# Tuning a minibinder against a bacterial PIN domain-containing protein

Target sequence: MQNVALIDSGPVVALFNTNDRFHKSTYKFIKSYKGSLFSSWPVVTEVVYLLSFSIDAQSDFLEWIERGSIQILDIQLEDLRYIKTRMKKYSDLSMDLADASLMCIAERQGIERIISIDSDFSIYKTLKGKFLQNLLKV

Starting binder: SEEVERELERMERLYDEVLARKQELRARIAAGQEQKREELARLEHLNNRIVIALLAGEPDSDVEAEYERIVAAGRRQ

Computed backbone of the complex, before any changes:
Amino acid sequence: MQNVALIDSGPVVALFNTNDRFHKSTYKFIKSYKGSLFSSWPVVTEVVYLLSFSIDAQSDFLEWIERGSIQILDIQLEDLRYIKTRMKKYSDLSMDLADASLMCIAERQGIERIISIDSDFSIYKTLKGKFLQNLLKV
Amino acid sequence: SEEVERELERMERLYDEVLARKQELRARIAAGQEQKREELARLEHLNNRIVIALLAGEPDSDVEAEYERIVAAGRRQ
Repeated sequence: MQNVALIDSGPVVALFNTNDRFHKSTYKFIKSYKGSLFSSWPVVTEVVYLLSFSIDAQSDFLEWIERGSIQILDIQLEDLRYIKTRMKKYSDLSMDLADASLMCIAERQGIERIISIDSDFSIYKTLKGKFLQNLLKV
Repeated sequence: SEEVERELERMERLYDEVLARKQELRARIAAGQEQKREELARLEHLNNRIVIALLAGEPDSDVEAEYERIVAAGRRQ
């Protein structure tokens, strides 16, 4: 069995912003996690934006990525039909590109688990009508 | 190895100490001690170095000395 999970921007920002109320719980969870982590380039961009208070924090995050801590997957032009449809479907929750890109990767890679602080992933369904299992308990 | 494990354990304790020190500095800055912002910024960067090393399971031999330099510099004012 593969031990794989997606990771959203929230936990990553919490890891690199110790003023975040979820910092210690996120650190503890990620340290104990023994599987592979996947994310998307839209999520990386969002983390960099949310860490804009410090160039050092942005650089430290990118170093963590560079060391291979998370495998970052691309979104292709053919994925945009799926992404547009999902963003429209969940427009009342303001599903952004980062959220939609993770759902896209989940569908494409058969990944069923996610690490997220955001409760909206309990609402987003895959095309097969399933929810991703959120491993982070806050 | 046991040496690596001991270093990681020391780094875990340093991580906790850095978090506590940053919290103290934030309170001082909120009370008007603006000169503490530079020390806080240096500790924020050090904290990230410690986290990256701990998550990788790879000791960073310079973090302890850097912490002492940061604190010592902050006390000189």

All structures here are computed, and every binding outcome is a prediction from the modelled interface rather than a measurement.

## Around the target's Tyr27 and Thr18

Trial 1, the Glu12His + Glu58Ile variant, is one to drop: it is predicted to bind the target worse than the starting design. Binder Glu12 lies against target Tyr27 and hydrogen-bonds to it, whereas histidine only grazes target Tyr27 and Lys31. In the binder's loop, Glu58 forms a salt bridge with target Arg67 that isoleucine cannot make. Binder Arg26 also loses its hydrogen bond to target Thr18. Any of these polar losses could contribute, and the starting sequence remains the working design.

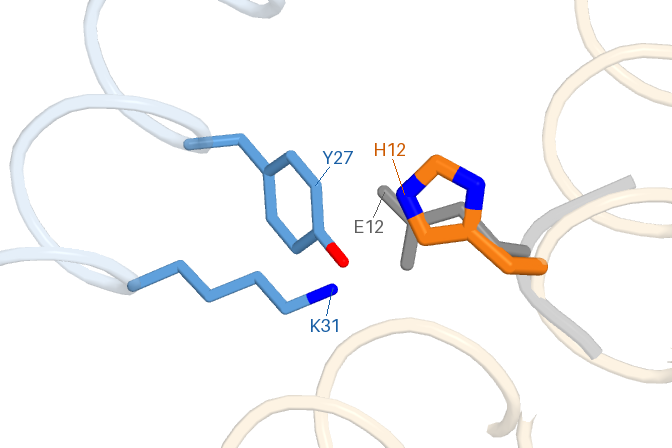
Glu12His beside target Tyr27 and Lys31, with the old side chain gray, the new one orange and the target's residues blue. Here and below, any dashes link polar atoms that lie close in one sampled model; the text goes by what most predictions agree on, which may be fewer bonds.

In trial 2, Tyr15Ala + Arg26Trp + Leu55Ile appears to strongly disfavor binding in the model. The variant cannot be placed reliably on the target, so only the old contacts offer clues. On the binder's first helix, Tyr15 hydrogen-bonds to target His23 and rests against target Tyr27, while Arg26 reaches the target's Thr18 and Asn19 loop. On the second helix, Leu55 nestles among target Leu15, Tyr27, Ile30, Lys31 and Trp64. Removing a ring, replacing a flexible polar side chain and reshaping a hydrophobic contact are all plausible costs.

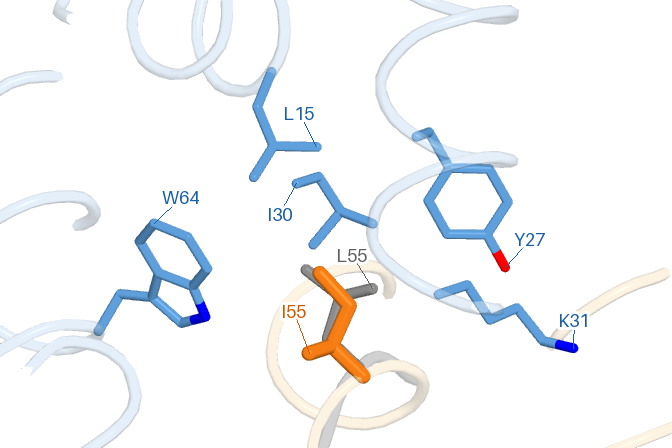
Leu55Ile among target Leu15, Tyr27, Ile30, Lys31 and Trp64.

Set against the working design, trial 3's Leu19Phe + Leu54Tyr + Leu55Ile is predicted to be a far weaker binder. Again there is no dependable bound structure. Beforehand, binder Leu19 touches target Thr18, His23 and Lys24, and binder Leu54 touches target Tyr27. Leu55Ile, shared with the previous trial, is a suspect because isoleucine branches closer to the backbone and may fit leucine's site poorly, but neither trial isolates it.

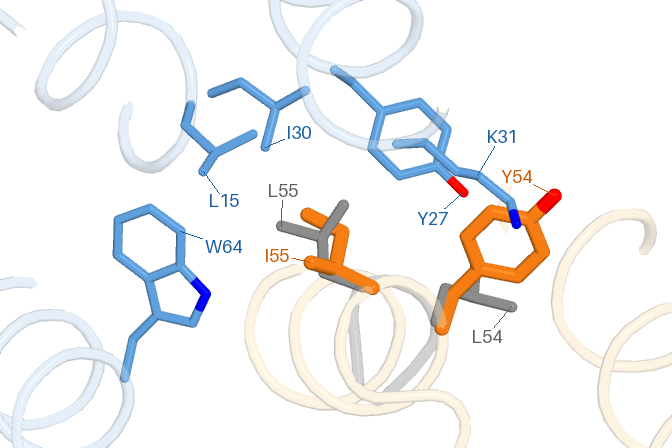
Leu55Ile and Leu54Tyr, laid onto the earlier design's pose, with target Leu15, Tyr27, Ile30, Lys31 and Trp64.

Trial 4, Tyr15Phe + Ala56Glu + Glu58Asp, is expected to leave the strength of the complex about unchanged. Binder Phe15 lacks the hydroxyl for a hydrogen bond, but its ring sits against target His23, Lys24 and Tyr27, and binder Asn47 now bonds to that histidine. Binder Glu56 hydrogen-bonds to target Trp64 and leans on target Arg67, which alanine hardly reached. Meanwhile, the shorter Asp58 loses its salt bridge, and binder Leu19 and Arg26 lose contacts with the target's Thr18 and Asn19 loop. Gains and losses may cancel, and nothing is carried forward.

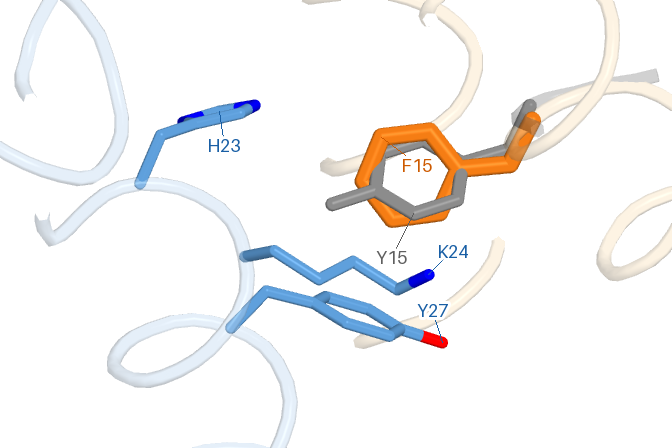
Tyr15Phe with target His23, Lys24 and Tyr27.

Trial 5's Tyr15Glu + Leu19Glu + Leu54Asp variant is discarded, with much worse predicted binding. The original side chains cover target Tyr27 and the nearby His23 and Lys24, and the variant finds no convincing placement. Carboxylates are costly to remove from water, so they are probably poor substitutes for this ring and these leucines.

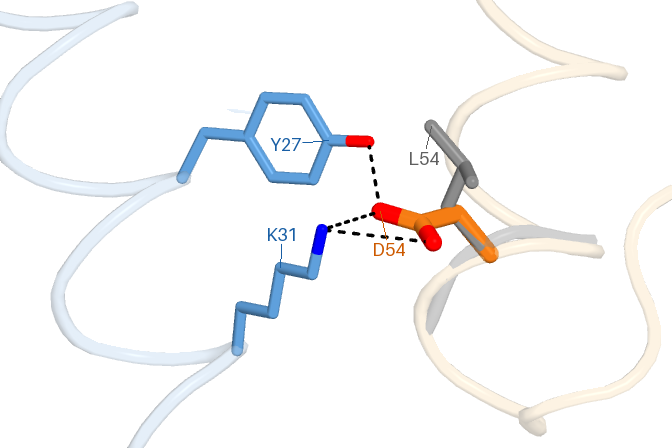
Leu54Asp near target Tyr27 and Lys31.

Taken as a pair, Lys22Ile + Glu44Ser in trial 6 is predicted to disfavor binding. Binder Lys22 and Glu44 hydrogen-bond to target Thr18 from different helices. After mutation the binder sits differently, with Ile22 making no lasting contact and Ser44 brushing target Gly35 and Ser36. This suggests that the long polar side chains help position the binder on the Thr18 loop.

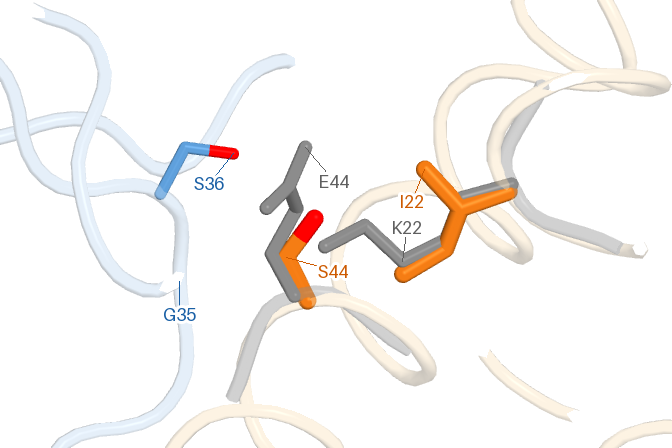
Glu44Ser and Lys22Ile, with the old binder laid onto the new pose and target Gly35 and Ser36 drawn.

## The target's Leu15, Lys24 and neighboring loop

Trial 7's Asp16Glu + Val51Ile, compared with the working design, is a stronger binder in the prediction. Binder Asp16 scarcely reaches target Lys24, while glutamate, one methylene longer, forms a salt bridge with it. Binder Ile51 keeps valine's contacts with target Leu15 and Tyr27 and may fill that space more fully, although binder Leu54 loses contact with the tyrosine. Either mutation could supply the gain, and both enter the working design.

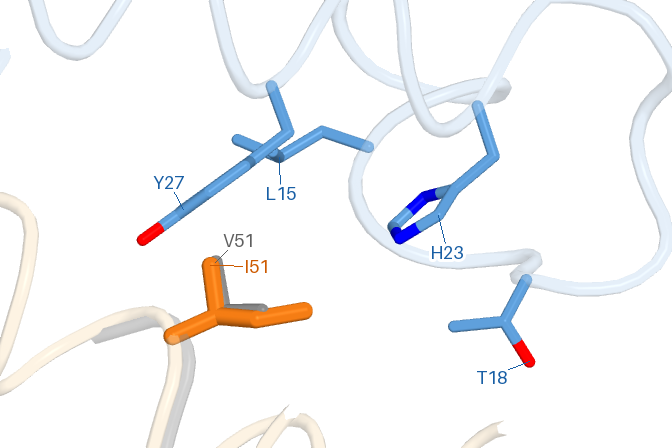
Val51Ile with target Leu15, Thr18, His23 and Tyr27.

In trial 8, Arg10Ala + Tyr15His + Ile51Val is expected to weaken the complex greatly. No reliable arrangement emerges. Binder Arg10 has no consistent target contact to lose, and Val51 restores a residue that allowed docking before. That points tentatively to Tyr15His, whose smaller, more polar ring may cover target Tyr27 less well than tyrosine or phenylalanine does.

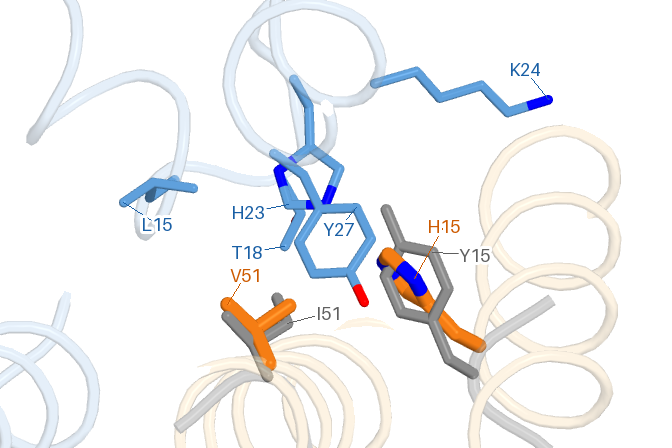
Tyr15His and Ile51Val with target Leu15, Thr18, His23, Lys24 and Tyr27.

The Arg28Ala + Asn47Leu variant of trial 9 is a keeper, predicted to bind the target better. Binder Asn47 only skims target Thr18, whereas leucine settles against it, perhaps taking advantage of threonine's methyl group. Binder Lys22 shifts its hydrogen bond from target Thr18 to Asn19, and binder Leu19 leaves the threonine. Position 28 stays off the interface, making Leu47 the likelier contributor, but the two are tested and carried forward together.

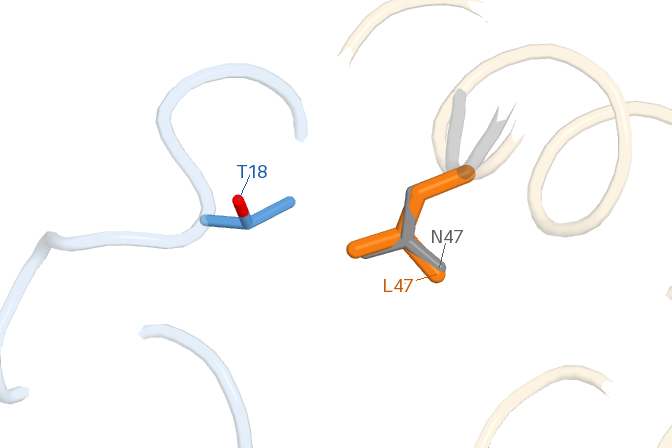
Asn47Leu beside target Thr18.

## The target's Asn19, Asp56 and Asp60

Trial 10, Gln23Val + His45Arg, appears to work against binding in the model. Binder His45 touches target Asp56 and hydrogen-bonds to target Asp60. Arginine gains a salt bridge to the former but gives up the latter, while binder Val23 loses glutamine's faint contact with target Asn19. Binder Lys22 regains its bond to target Thr18, yet binder Arg26, Asn48 and Ile52 lose their packing with target Asn19, Phe16 and Trp64, respectively. The longer arginine may gain its charge pair at the expense of a close fit nearby.

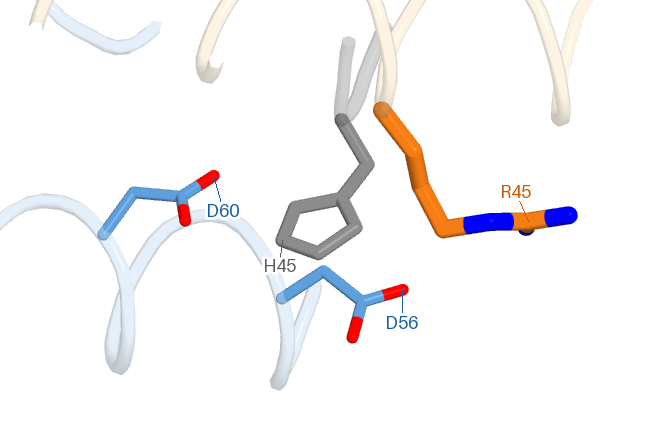
His45Arg with target Asp56 and Asp60.

Next to the working design, trial 11's Gln23Trp + Glu58Asp is computed to be a roughly equivalent binder. Binder Trp23 makes fuller contact with target Asn19 than glutamine does. Binder Glu58 is only marginally in touch with target Arg67 at this stage, and aspartate loses even that. These peripheral changes may be minor or offsetting, and neither is kept.

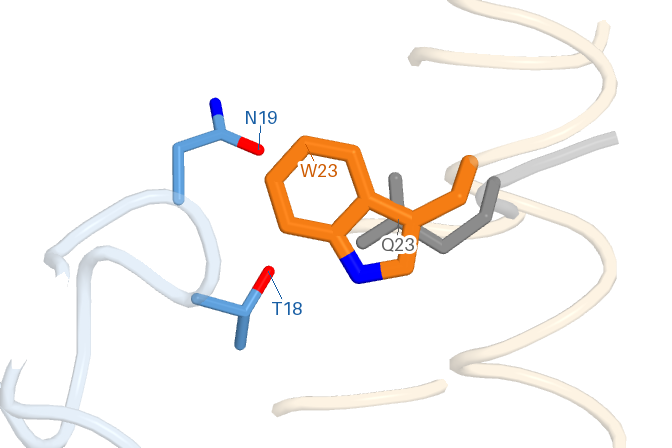
Gln23Trp near target Thr18 and Asn19.

Trial 12's Glu44Tyr + His45Arg + Ala53Val is expected to weaken the complex sharply. Binder Tyr44 hydrogen-bonds to target Asn19, which glutamate only grazed, and position 53 stays out of contact. Binder Arg45 again pairs with target Asp56, and again binder Asn48 and Ile52 lose target Phe16 and Trp64, strengthening the suspicion that arginine disturbs this helix's seating. Binder Arg49 gains a salt bridge to target Glu63 but also approaches target Arg67, where repulsion could add to the cost.

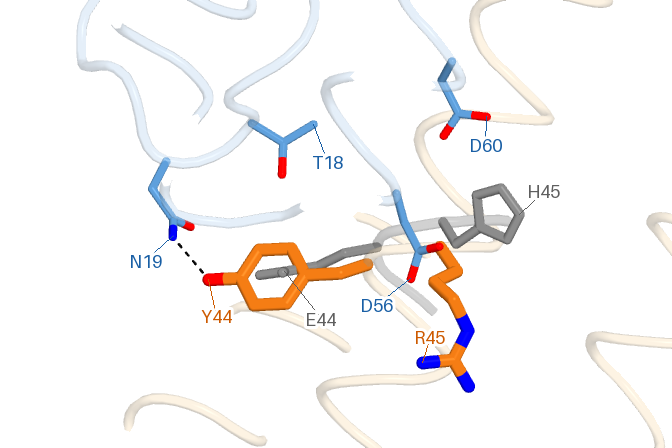
His45Arg and Glu44Tyr with target Thr18, Asn19, Asp56 and Asp60.

## From the target's Leu15 and Phe16 to His23

Trial 13, Asn48Ile + Ile51Trp + Glu58Tyr, is dropped, with far worse predicted binding. The model offers no trustworthy complex. In the working design, binder Asn48 touches target Phe16 and hydrogen-bonds to target Asp60, a bond isoleucine's side chain cannot make. Tryptophan may be too large for binder Ile51's place against target Leu15 and Tyr27, and Tyr58 removes a negative charge near target Arg67. Their separate effects are unknown.

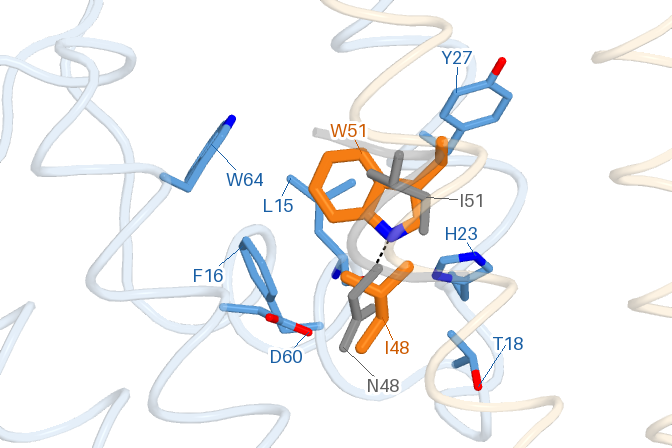
Ile51Trp and Asn48Ile with target Leu15, Phe16, Thr18, His23, Tyr27, Asp60 and Trp64.

Taken together, Leu19Gln + Ile51Asn in trial 14 is predicted to disfavor binding heavily. Binder Leu19 rests against target Lys24, and binder Ile51 against target Leu15 and Tyr27. With amides in both places, the binder has no well-defined position. Since the sizes change little, lost hydrophobic character is the likely cause.

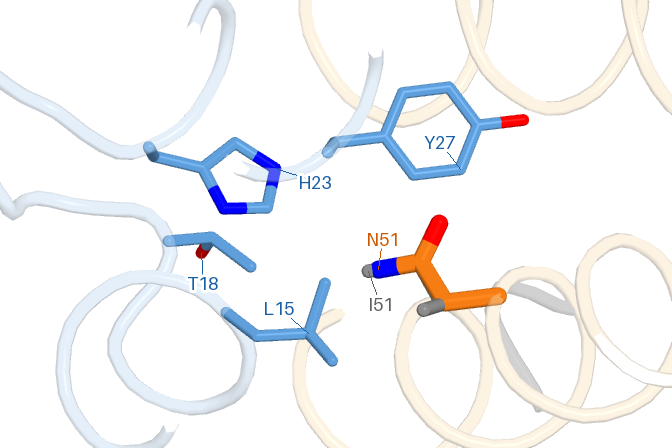
Ile51Asn, laid onto the earlier design's pose, with target Leu15, Thr18, His23 and Tyr27.

Trial 15's Leu19Phe + Ala20Glu + Gln23Glu, set against the working design, is predicted to be a stronger binder. Binder Phe19 spans target His23 and Lys24, where leucine met only the lysine, so its broad ring may suit this surface. Position 20 stays off the target, and Glu23, like glutamine, just brushes target Asn19. Binder Lys22 and Asn48 gain hydrogen bonds to the backbone of target Thr18 and Phe16, respectively, and binder Glu12 meets target Lys31. All three mutations join the working design, with no way to divide the credit.

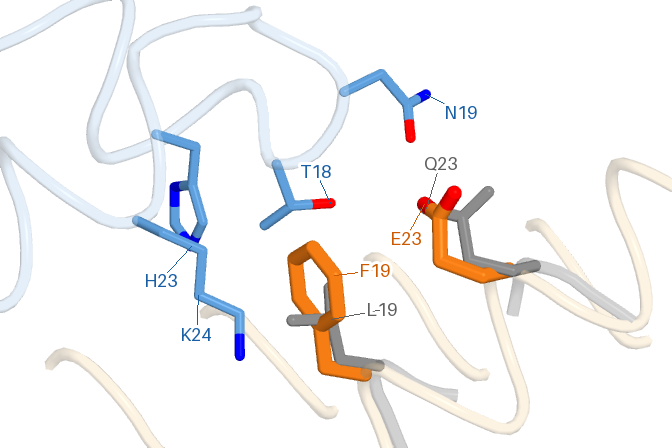
Leu19Phe and Gln23Glu with target Thr18, Asn19, His23 and Lys24.

## Outlying binder positions and the patch by target Trp64

In trial 16, Glu34Ala + Gln35Asn + Val63Phe is expected to strengthen the complex. None of these positions, on the binder's second and third helices, consistently touches the target before or after. Binder Glu12 shifts its packing from target Lys31 to Tyr27, but the contacts do not really explain the gain. All three mutations are carried forward.

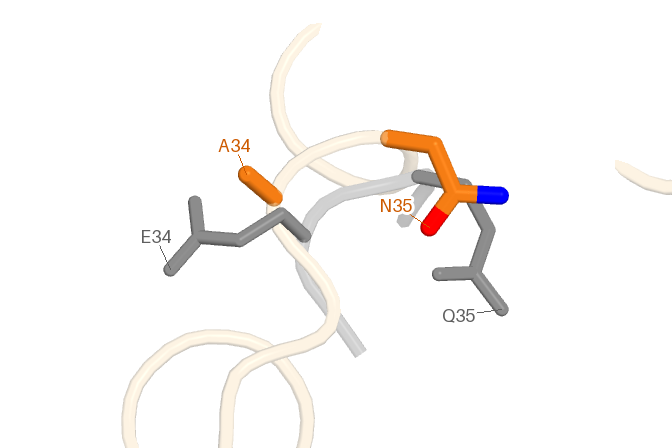
Glu34Ala and Gln35Asn, with no target residue close enough to draw.

The Ile51Val + Leu55Phe + Glu58Gln variant of trial 17 is set aside, as it is predicted to bind worse. Binder Val51 and Phe55 keep the same target neighbors as their predecessors, though possibly with a poorer fit. Binder Gln58 reduces a salt bridge with target Arg67 to a hydrogen bond. Target Tyr27 gains contact with binder Leu54 but loses its hydrogen bond and packing with binder Glu12, so the cost may be spread over several sites.

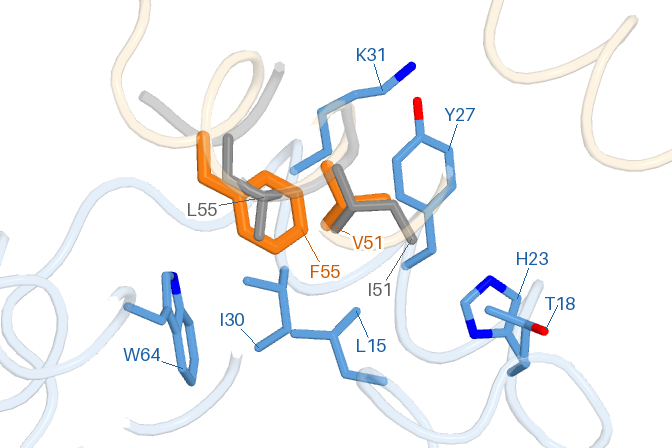
Leu55Phe and Ile51Val with target Leu15, Thr18, His23, Tyr27, Ile30, Lys31 and Trp64.

Trial 18, Leu47His + Leu55Ala, appears to disfavor binding in the model. Binder His47 still lies against target Thr18, but Ala55 gives up nearly all of leucine's hydrophobic patch and only skims target Ile30. Binder Lys22 and Glu44 lose hydrogen bonds to the target's Thr18 and Asn19 loop, although binder Arg26 gains one there and binder Leu54 meets target Tyr27. The vacated patch is a plausible cause, with the rearranged loop contacts another.

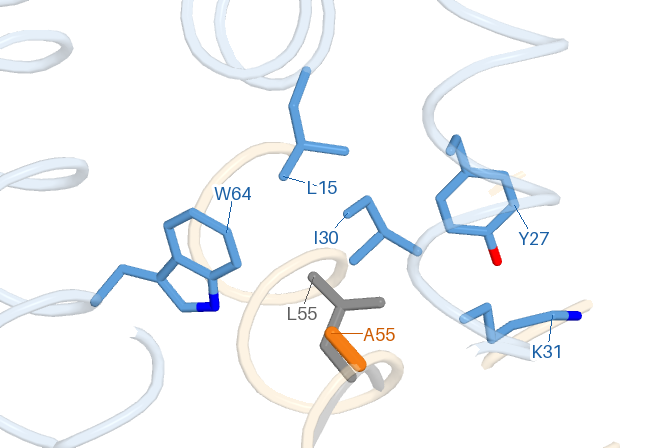
Leu55Ala among target Leu15, Tyr27, Ile30, Lys31 and Trp64.

## The whole interface

The best design overall is the one from trial 16, predicted to bind far better than the start. It carries Asp16Glu + Leu19Phe + Ala20Glu + Gln23Glu + Arg28Ala + Glu34Ala + Gln35Asn + Asn47Leu + Val51Ile + Val63Phe.

Final binder: SEEVERELERMERLYEEVFERKEELRAAIAAGQANKREELARLEHLLNRIIIALLAGEPDSDFEAEYERIVAAGRRQ

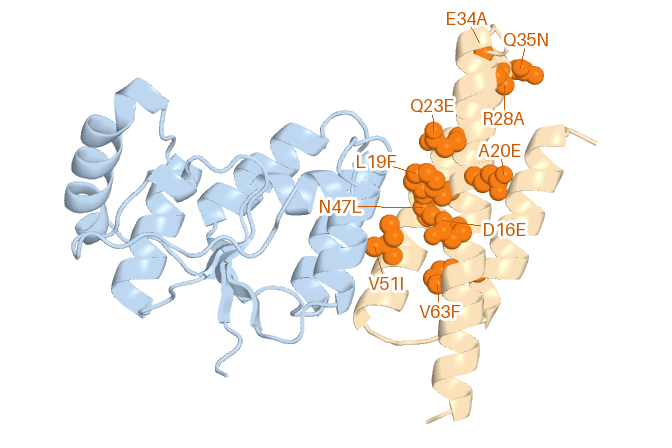
The final complex, with the target pale blue, the binder pale orange and side chains that differ from the start as orange spheres.

The predictions favor a hydrophobic center of medium-sized side chains on the binder's second helix: Ile51 against target Leu15 and Tyr27, Ile52 against target Phe16 and Trp64, and Leu55 in the patch around target Ile30, with Leu47 covering target Thr18. On the first helix, they favor aromatic rings at positions 15 and 19, over target His23, Lys24 and Tyr27.

Around that center, they favor polar side chains with enough reach. Binder Glu12, Glu16 and Glu58 pair with target Lys31, Lys24 and Arg67, respectively. Binder His45 and Asn48 hydrogen-bond to target Asp60, while binder Lys22 and Glu44 hold the target's Thr18 and Asn19 loop.

In the binder, the predictions argue against small or strongly polar replacements at 15, polar residues at 19 or 51, tryptophan at 51, arginine at 45, and trading Leu55 for isoleucine, phenylalanine or alanine. Each of these was tried alongside other mutations, so the preference at any single position remains an inference.